# Substitutions in a minibinder against a Beggiatoa thioesterase

The target, a thioesterase from Beggiatoa: MNLYFRRLLVLLKTWRGESLTPLDESVLQFHVLPTDISWRSHMLNSRYMNVMELGYTDLASRMGLHTLIRRQRWQFKIVAVNLQYFHPLKFLQRYELSTRLLCWDNQCLYLEQCFRQNRKTVALGRVKVIIRGRRDSIAPGYLLELLGYDPASPIFPTTIQQWLKTT

The starting minibinder, 86 residues long: DVDDLIERLRELVASNERTPEQAGRMADLAVEILDRSPDIEEIRMGPLVARFDPDGRLIVTVKFPGPDPKTVGFVYPNGRPERRLQ

Co-folded model of the target and the binder:
Amino acid sequence: MNLYFRRLLVLLKTWRGESLTPLDESVLQFHVLPTDISWRSHMLNSRYMNVMELGYTDLASRMGLHTLIRRQRWQFKIVAVNLQYFHPLKFLQRYELSTRLLCWDNQCLYLEQCFRQNRKTVALGRVKVIIRGRRDSIAPGYLLELLGYDPASPIFPTTIQQWLKTT
Amino acid sequence: DVDDLIERLRELVASNERTPEQAGRMADLAVEILDRSPDIEEIRMGPLVARFDPDGRLIVTVKFPGPDPKTVGFVYPNGRPERRLQ
């Protein structure tokens, strides 16, 4: 219930929000709700995952990617998610989720999602994404050209390189 | 009961539904198994890998079905023979 309401609020904000370039950061703010908490008083991993979806949806919508995908009848497909936890989030704590496009190769986009409380990183997420056509994935460089941006990827951070070697 | 947790994780992994919520539920179960079984250092089960890094921080990776036709769908016991994860 609360996640559905959160989704609606984010969609409305995204609809009225400013456009973002591909390398700009989406920032959303939340509170840990009673429905987010396990019996152990910590935020559930499933809730982190749901909040991450709100974040990358906001980024994709505001950078124009969502509109392009809908017009072309392509699909935004999550290939893998990696989440590293530093500190637990507890009841009623405020936190911020930032989402940005870090880099891409010939097949995948790689996003970084950072959960922050009081400007301190409490969890770090990495999301591997493809844009799926009927039979093929759509090259990220081509997607960026269609959006009017430089198709050349920034250098892959070491953490992304390490994650990809272990998957 | 650890065996019950392992069976619940197996059932969840066997599901073809891969939403962020389902990925998080896999992570929650894996964490509880690791907490109750200190002799297990890593869980690899279908799309899920849960382990601790050298600093003791939990790292969870969940893979979603992709365009690659190869299947890596079998439950994989962490540090133990498959018998414990049948």

The site centres on an exposed strand edge. The binder's third strand and the loop after it pair with the backbone of target Val79, Val81, Leu83 and Tyr85. Alongside, the binder's second helix lies against target Arg40, Leu44, Asn45 and Glu53.

Every structure and binding effect described here is computed rather than measured. Each mutant is built on, and compared with, the best design so far, called the template.

## P20I

Binder Pro20, in the second helix, rests against target Glu53. Relative to the starting design, P20I is predicted to favor complex formation, and it becomes the template. Isoleucine keeps that contact and also reaches target Met49, so the larger aliphatic side chain probably covers more nonpolar surface. New contacts from binder Tyr76 to target Gly141, Glu145 and Pro151 may contribute.

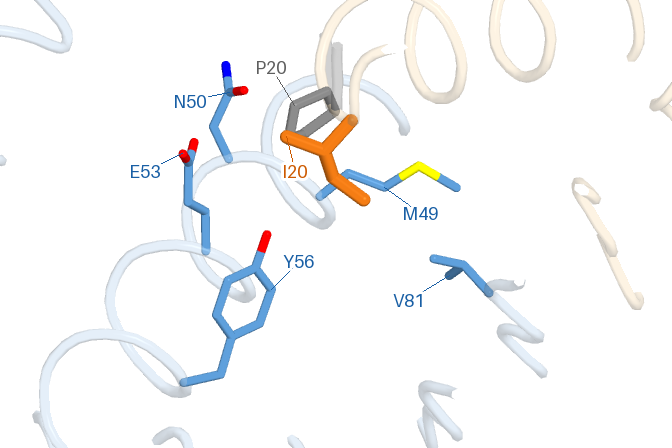
P20I near target Met49, Glu53, Tyr56 and Val81, with the old side chain gray, the new one orange and target residues blue. In every panel, a dashed line is a polar contact in that particular model; the text follows the consensus of the predictions, so the two can differ.

## V62A

Binder Val62, in the third strand, pairs with the backbone of target Val81. The V62A mutant is predicted to bind about as strongly as the template and is not kept. The hydrogen bonding survives, which suggests that the main chain does most of the work here.

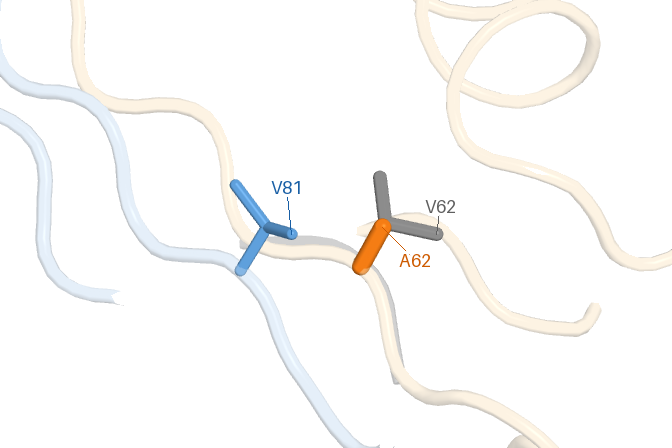
V62A beside target Val81.

## D28E

Binder Asp28, in the second helix, touches target Leu44 and Asn45 and hydrogen-bonds to the backbones and side chains of target Asn45 and Ser46. For D28E, the computed result is parity with the template, so aspartate stays. Glutamate gives up the side-chain bonds but keeps those to the backbone, which may be the ones that matter.

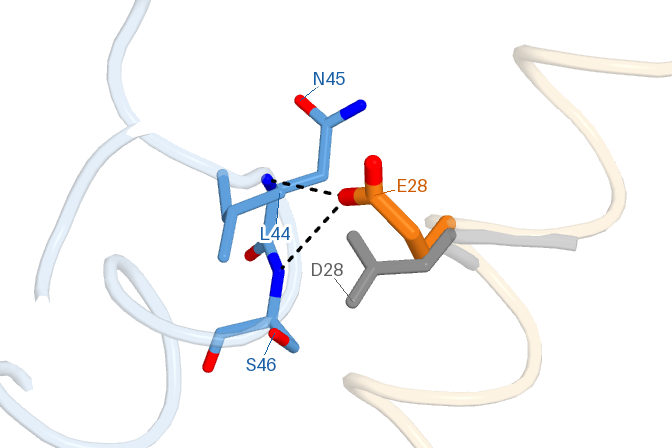
D28E with target Leu44, Asn45 and Ser46.

## V60I

In the third strand, binder Val60 pairs with the backbone of target Leu83. With V60I, predicted affinity is gained, and the substitution is carried forward. The contacts are unchanged and do not explain the gain. Isoleucine retains the β-branching that suits a strand, and its extra carbon may fill space better.

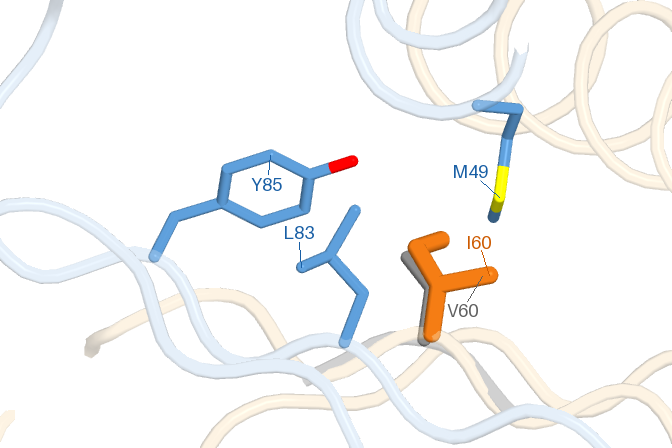
V60I among target Met49, Leu83 and Tyr85.

## E42M/T61D

Binder Glu42 is a loop residue without lasting target contact, while Thr61, in the third strand, hydrogen-bonds to target Asn82. In the model, E42M/T61D strongly favors complex formation, and both substitutions join the template.

Asp61 bonds to target Trp163 as well as Asn82. Nearby, binder Lys63 now lies against that tryptophan, bonding to its backbone and to target Thr166. Met42 makes no stable contact, so this polar network is the likelier cause, although neither substitution is tested alone.

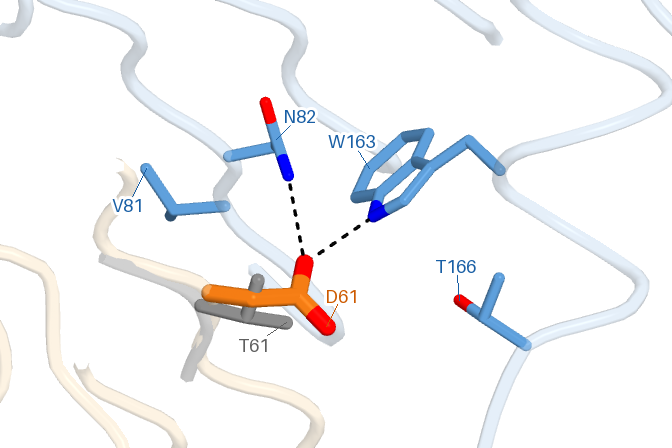
T61D with target Val81, Asn82, Trp163 and Thr166.

## R8E

Binder Arg8, in the first helix, has no regular partner on the target. The R8E mutant is expected to bind more weakly and is dropped. Glutamate finds no partner either, yet binder Ile20 loses target Tyr56, and binder Lys63 loses target Ala80 and the bond to the Trp163 backbone. The charge reversal may act indirectly, through the binder's own electrostatics.

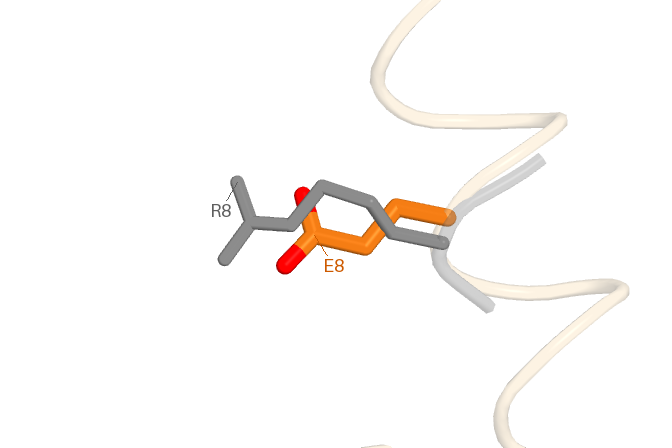
R8E, with no target residue near enough to draw.

## D35E

Binder Asp35, in the second helix, lies against target Arg40 and forms a salt bridge with it. Modelled binding for D35E comes out level with the template, which stands. The salt bridge persists without the close packing, so charge seems to matter more than length.

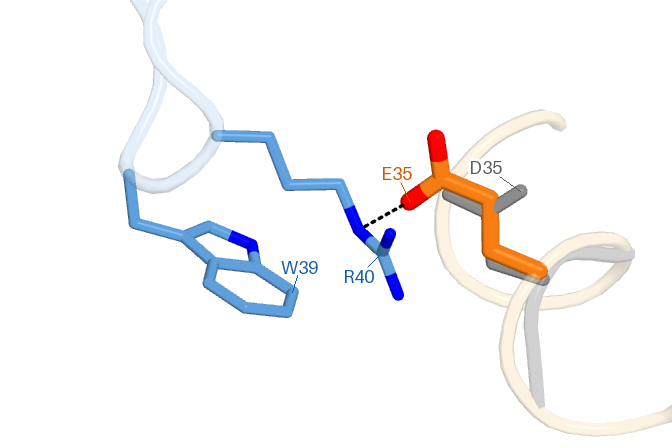
D35E beside target Trp39 and Arg40.

## F74I

Binder Phe74, in a loop, only grazes target Ala139. With F74I, predicted affinity is neither gained nor lost, and phenylalanine stays. Isoleucine brushes target Ala139 and Tyr142, and presumably neither side chain buries enough surface to count.

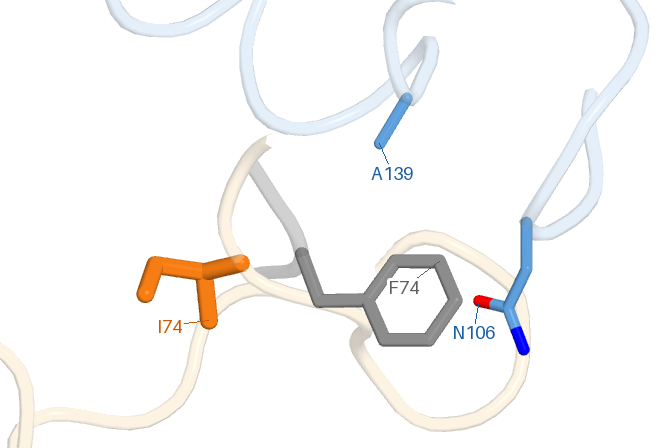
F74I near target Asn106 and Ala139.

## P81S

Binder Pro81 sits in a loop and makes no persistent target contact. P81S seems to leave modelled complex formation unaffected and is not adopted. Serine does not engage the target either. Binder Pro69 comes away from target Arg132, Asp136 and Ser137, suggesting that those contacts are dispensable.

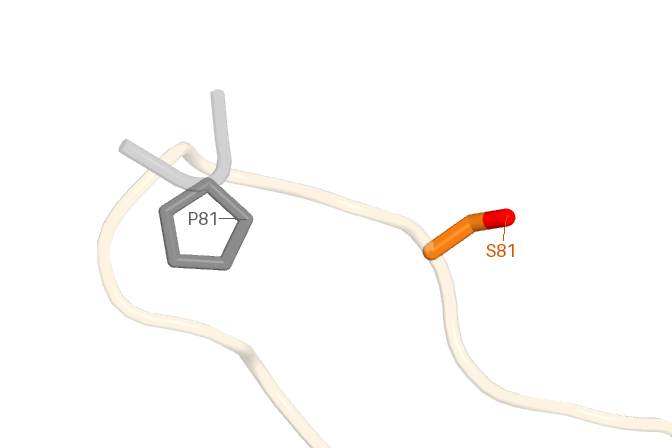
P81S, with the old binder laid onto the new pose and no target residue close enough to show.

## V49S/V62M

Binder Val49, in the second strand, has no settled target contact, while Val62 pairs with target Val81. This double mutant is predicted to bind far more weakly and is discarded. Met62 keeps the backbone pairing, but binder Lys63 loses target Ala80 and its bond to the Trp163 backbone. Serine may weaken the binder's sheet, or methionine may crowd a position that accepts valine and alanine. The two effects cannot be separated here.

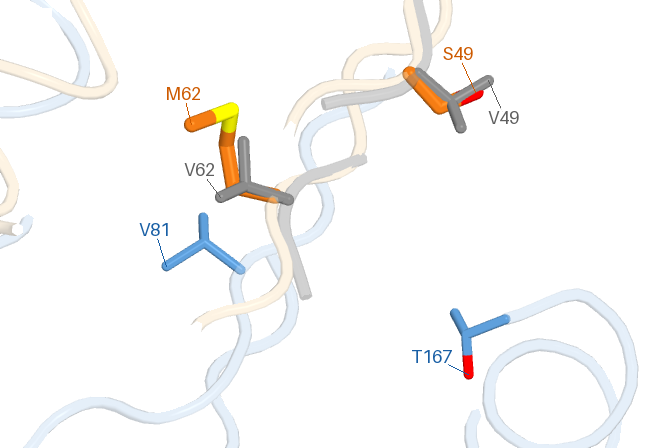
V49S/V62M with target Val81 and Thr167.

## A23G/R80Y

Binder Ala23, in the second helix, just reaches target Met49, and binder Arg80, in a loop, skims target Ala152. For A23G/R80Y, the computed result is a large loss of binding, so neither is kept. Gly23 still grazes Met49 and Tyr80 brushes target Tyr142, but binder Ile20 leaves target Glu53 and Tyr56, and binder Lys63 leaves target Ala80. Glycine could loosen the helix that presents Ile20, though the tyrosine may also be responsible.

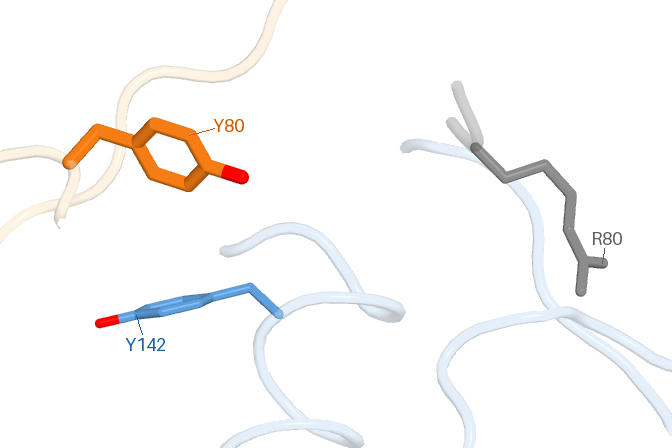
R80Y near target Tyr142, with the old binder laid onto the new pose.

## F64L

Binder Phe64, just past the third strand, leans on target Val79 and pairs with its backbone. F64L costs predicted affinity, and the template stands. Leucine keeps both interactions and adds target Ile78, but the pose shifts and binder Lys63 lets go of target Ala80 and Trp163. The aromatic ring may help seat this end of the strand.

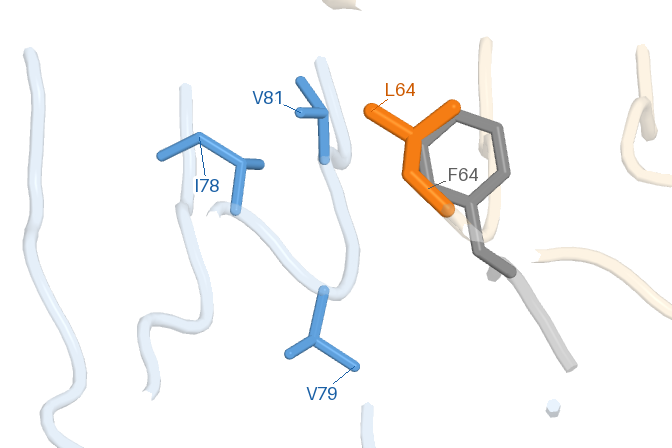
F64L with target Ile78, Val79 and Val81.

## R84G

Binder Arg84, near the C terminus, does not consistently touch the target. R84G is predicted to leave complex formation much as it is, and is not retained. Glycine has no partner either, and a contact between binder Val72 and target Ile138 appears without evident benefit. The arginine side chain probably contributes little.

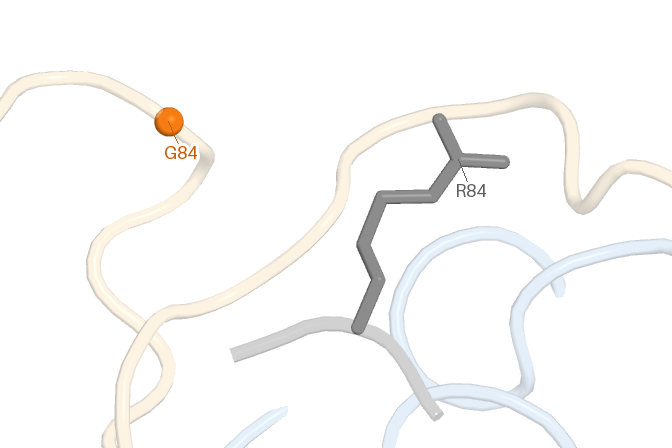
R84G, with the old binder superposed on the new pose and no target residue within drawing distance.

## P65G

Binder Pro65, in the loop after the third strand, lacks any sustained target contact. The P65G mutant is predicted to bind more strongly and becomes the template. Glycine adds no contact, but the pose shifts and binder Pro69 leaves target Arg132, Asp136 and Ser137. P81S sheds the same contacts without a gain, so their loss is no explanation. A freer backbone may let the adjoining strand settle better.

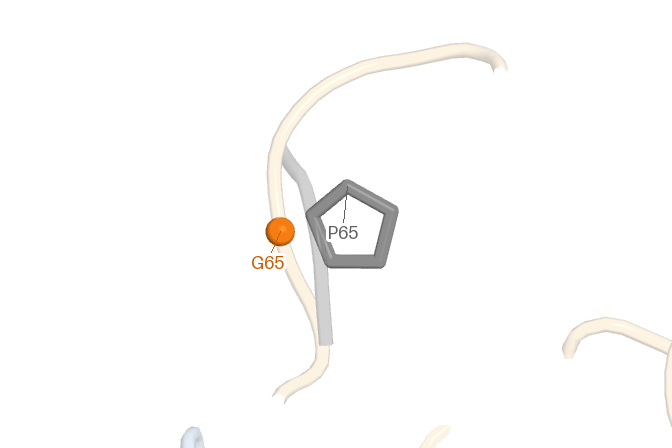
P65G, with no target residue near enough to draw.

## D35E/K63R

Binder Asp35 now touches target Trp39 while bridging to Arg40, and binder Lys63 lies against target Ala80 and Trp163, bonding to the latter's backbone. Computed binding for D35E/K63R is on a par with the template, which is unchanged. Glu35 keeps the salt bridge. Arg63 keeps Ala80 and the backbone bond, trading tryptophan packing for a bond to target Thr166. Both substitutions conserve charge, which probably explains the tolerance.

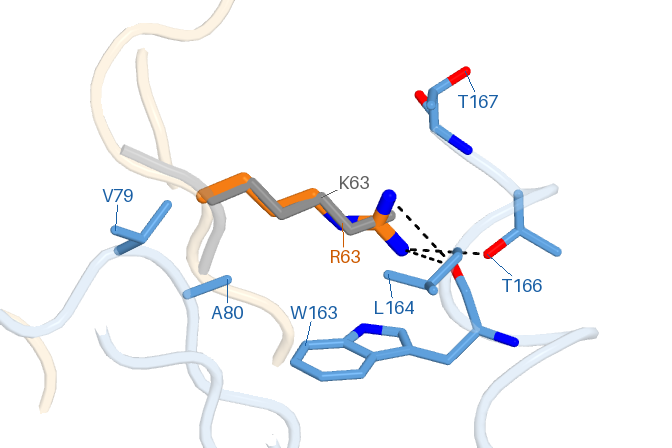
K63R with target residues including Ala80, Trp163 and Thr166.

## M26A

Binder Met26 belongs to the second helix and has no stable contact with the target. With M26A, predicted affinity is lost, so methionine stays. Alanine makes no contact either, yet binder Lys63 disengages from target Ala80 and Trp163. Perhaps the methionine supports internal packing that positions the strand.

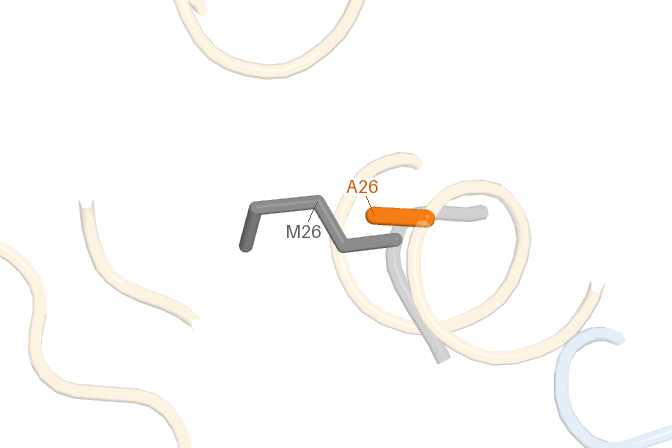
M26A, with no target residue close enough to show.

## The resulting design

The best design carries P20I/E42M/V60I/T61D/P65G. It is predicted to bind far better than the starting design, and its interface is modelled with confidence.

Its sequence: DVDDLIERLRELVASNERTIEQAGRMADLAVEILDRSPDIEMIRMGPLVARFDPDGRLIIDVKFGGPDPKTVGFVYPNGRPERRLQ

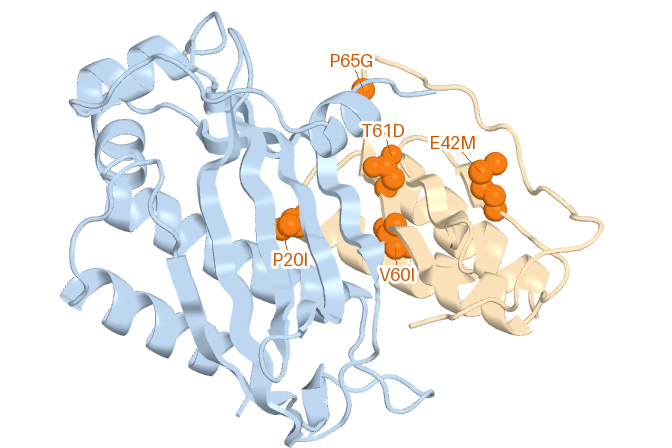
The whole final complex, with the target pale blue, the binder pale orange and the side chains that differ from the start as orange spheres.

## What this target wants from a binder

The predictions favor backbone pairing of binder residues 58, 60, 62 and 64 with target Tyr85, Leu83, Val81 and Val79. Along that stretch they prefer isoleucine to valine at 60, phenylalanine to leucine at 64 and glycine to proline at 65, while valine or alanine serves at 62. Binder Asp61, introduced together with Met42, links target Asn82 and Trp163. A long basic residue at binder position 63 reaches target Ala80 and the Trp163 backbone.

On the binder's second helix, the models favor isoleucine at 20, against target Met49 and Tyr56. Either acidic residue serves at 28, for the backbone of target Asn45 and Ser46, and at 35, for target Arg40.

The predictions argue against R8E, M26A, F64L and the pairs V49S/V62M and A23G/R80Y. Each separates binder Lys63 from target Ala80, although several of the altered residues hardly meet the target. The residues that hold helix and strand in place therefore seem to deserve as much care as the contacts themselves.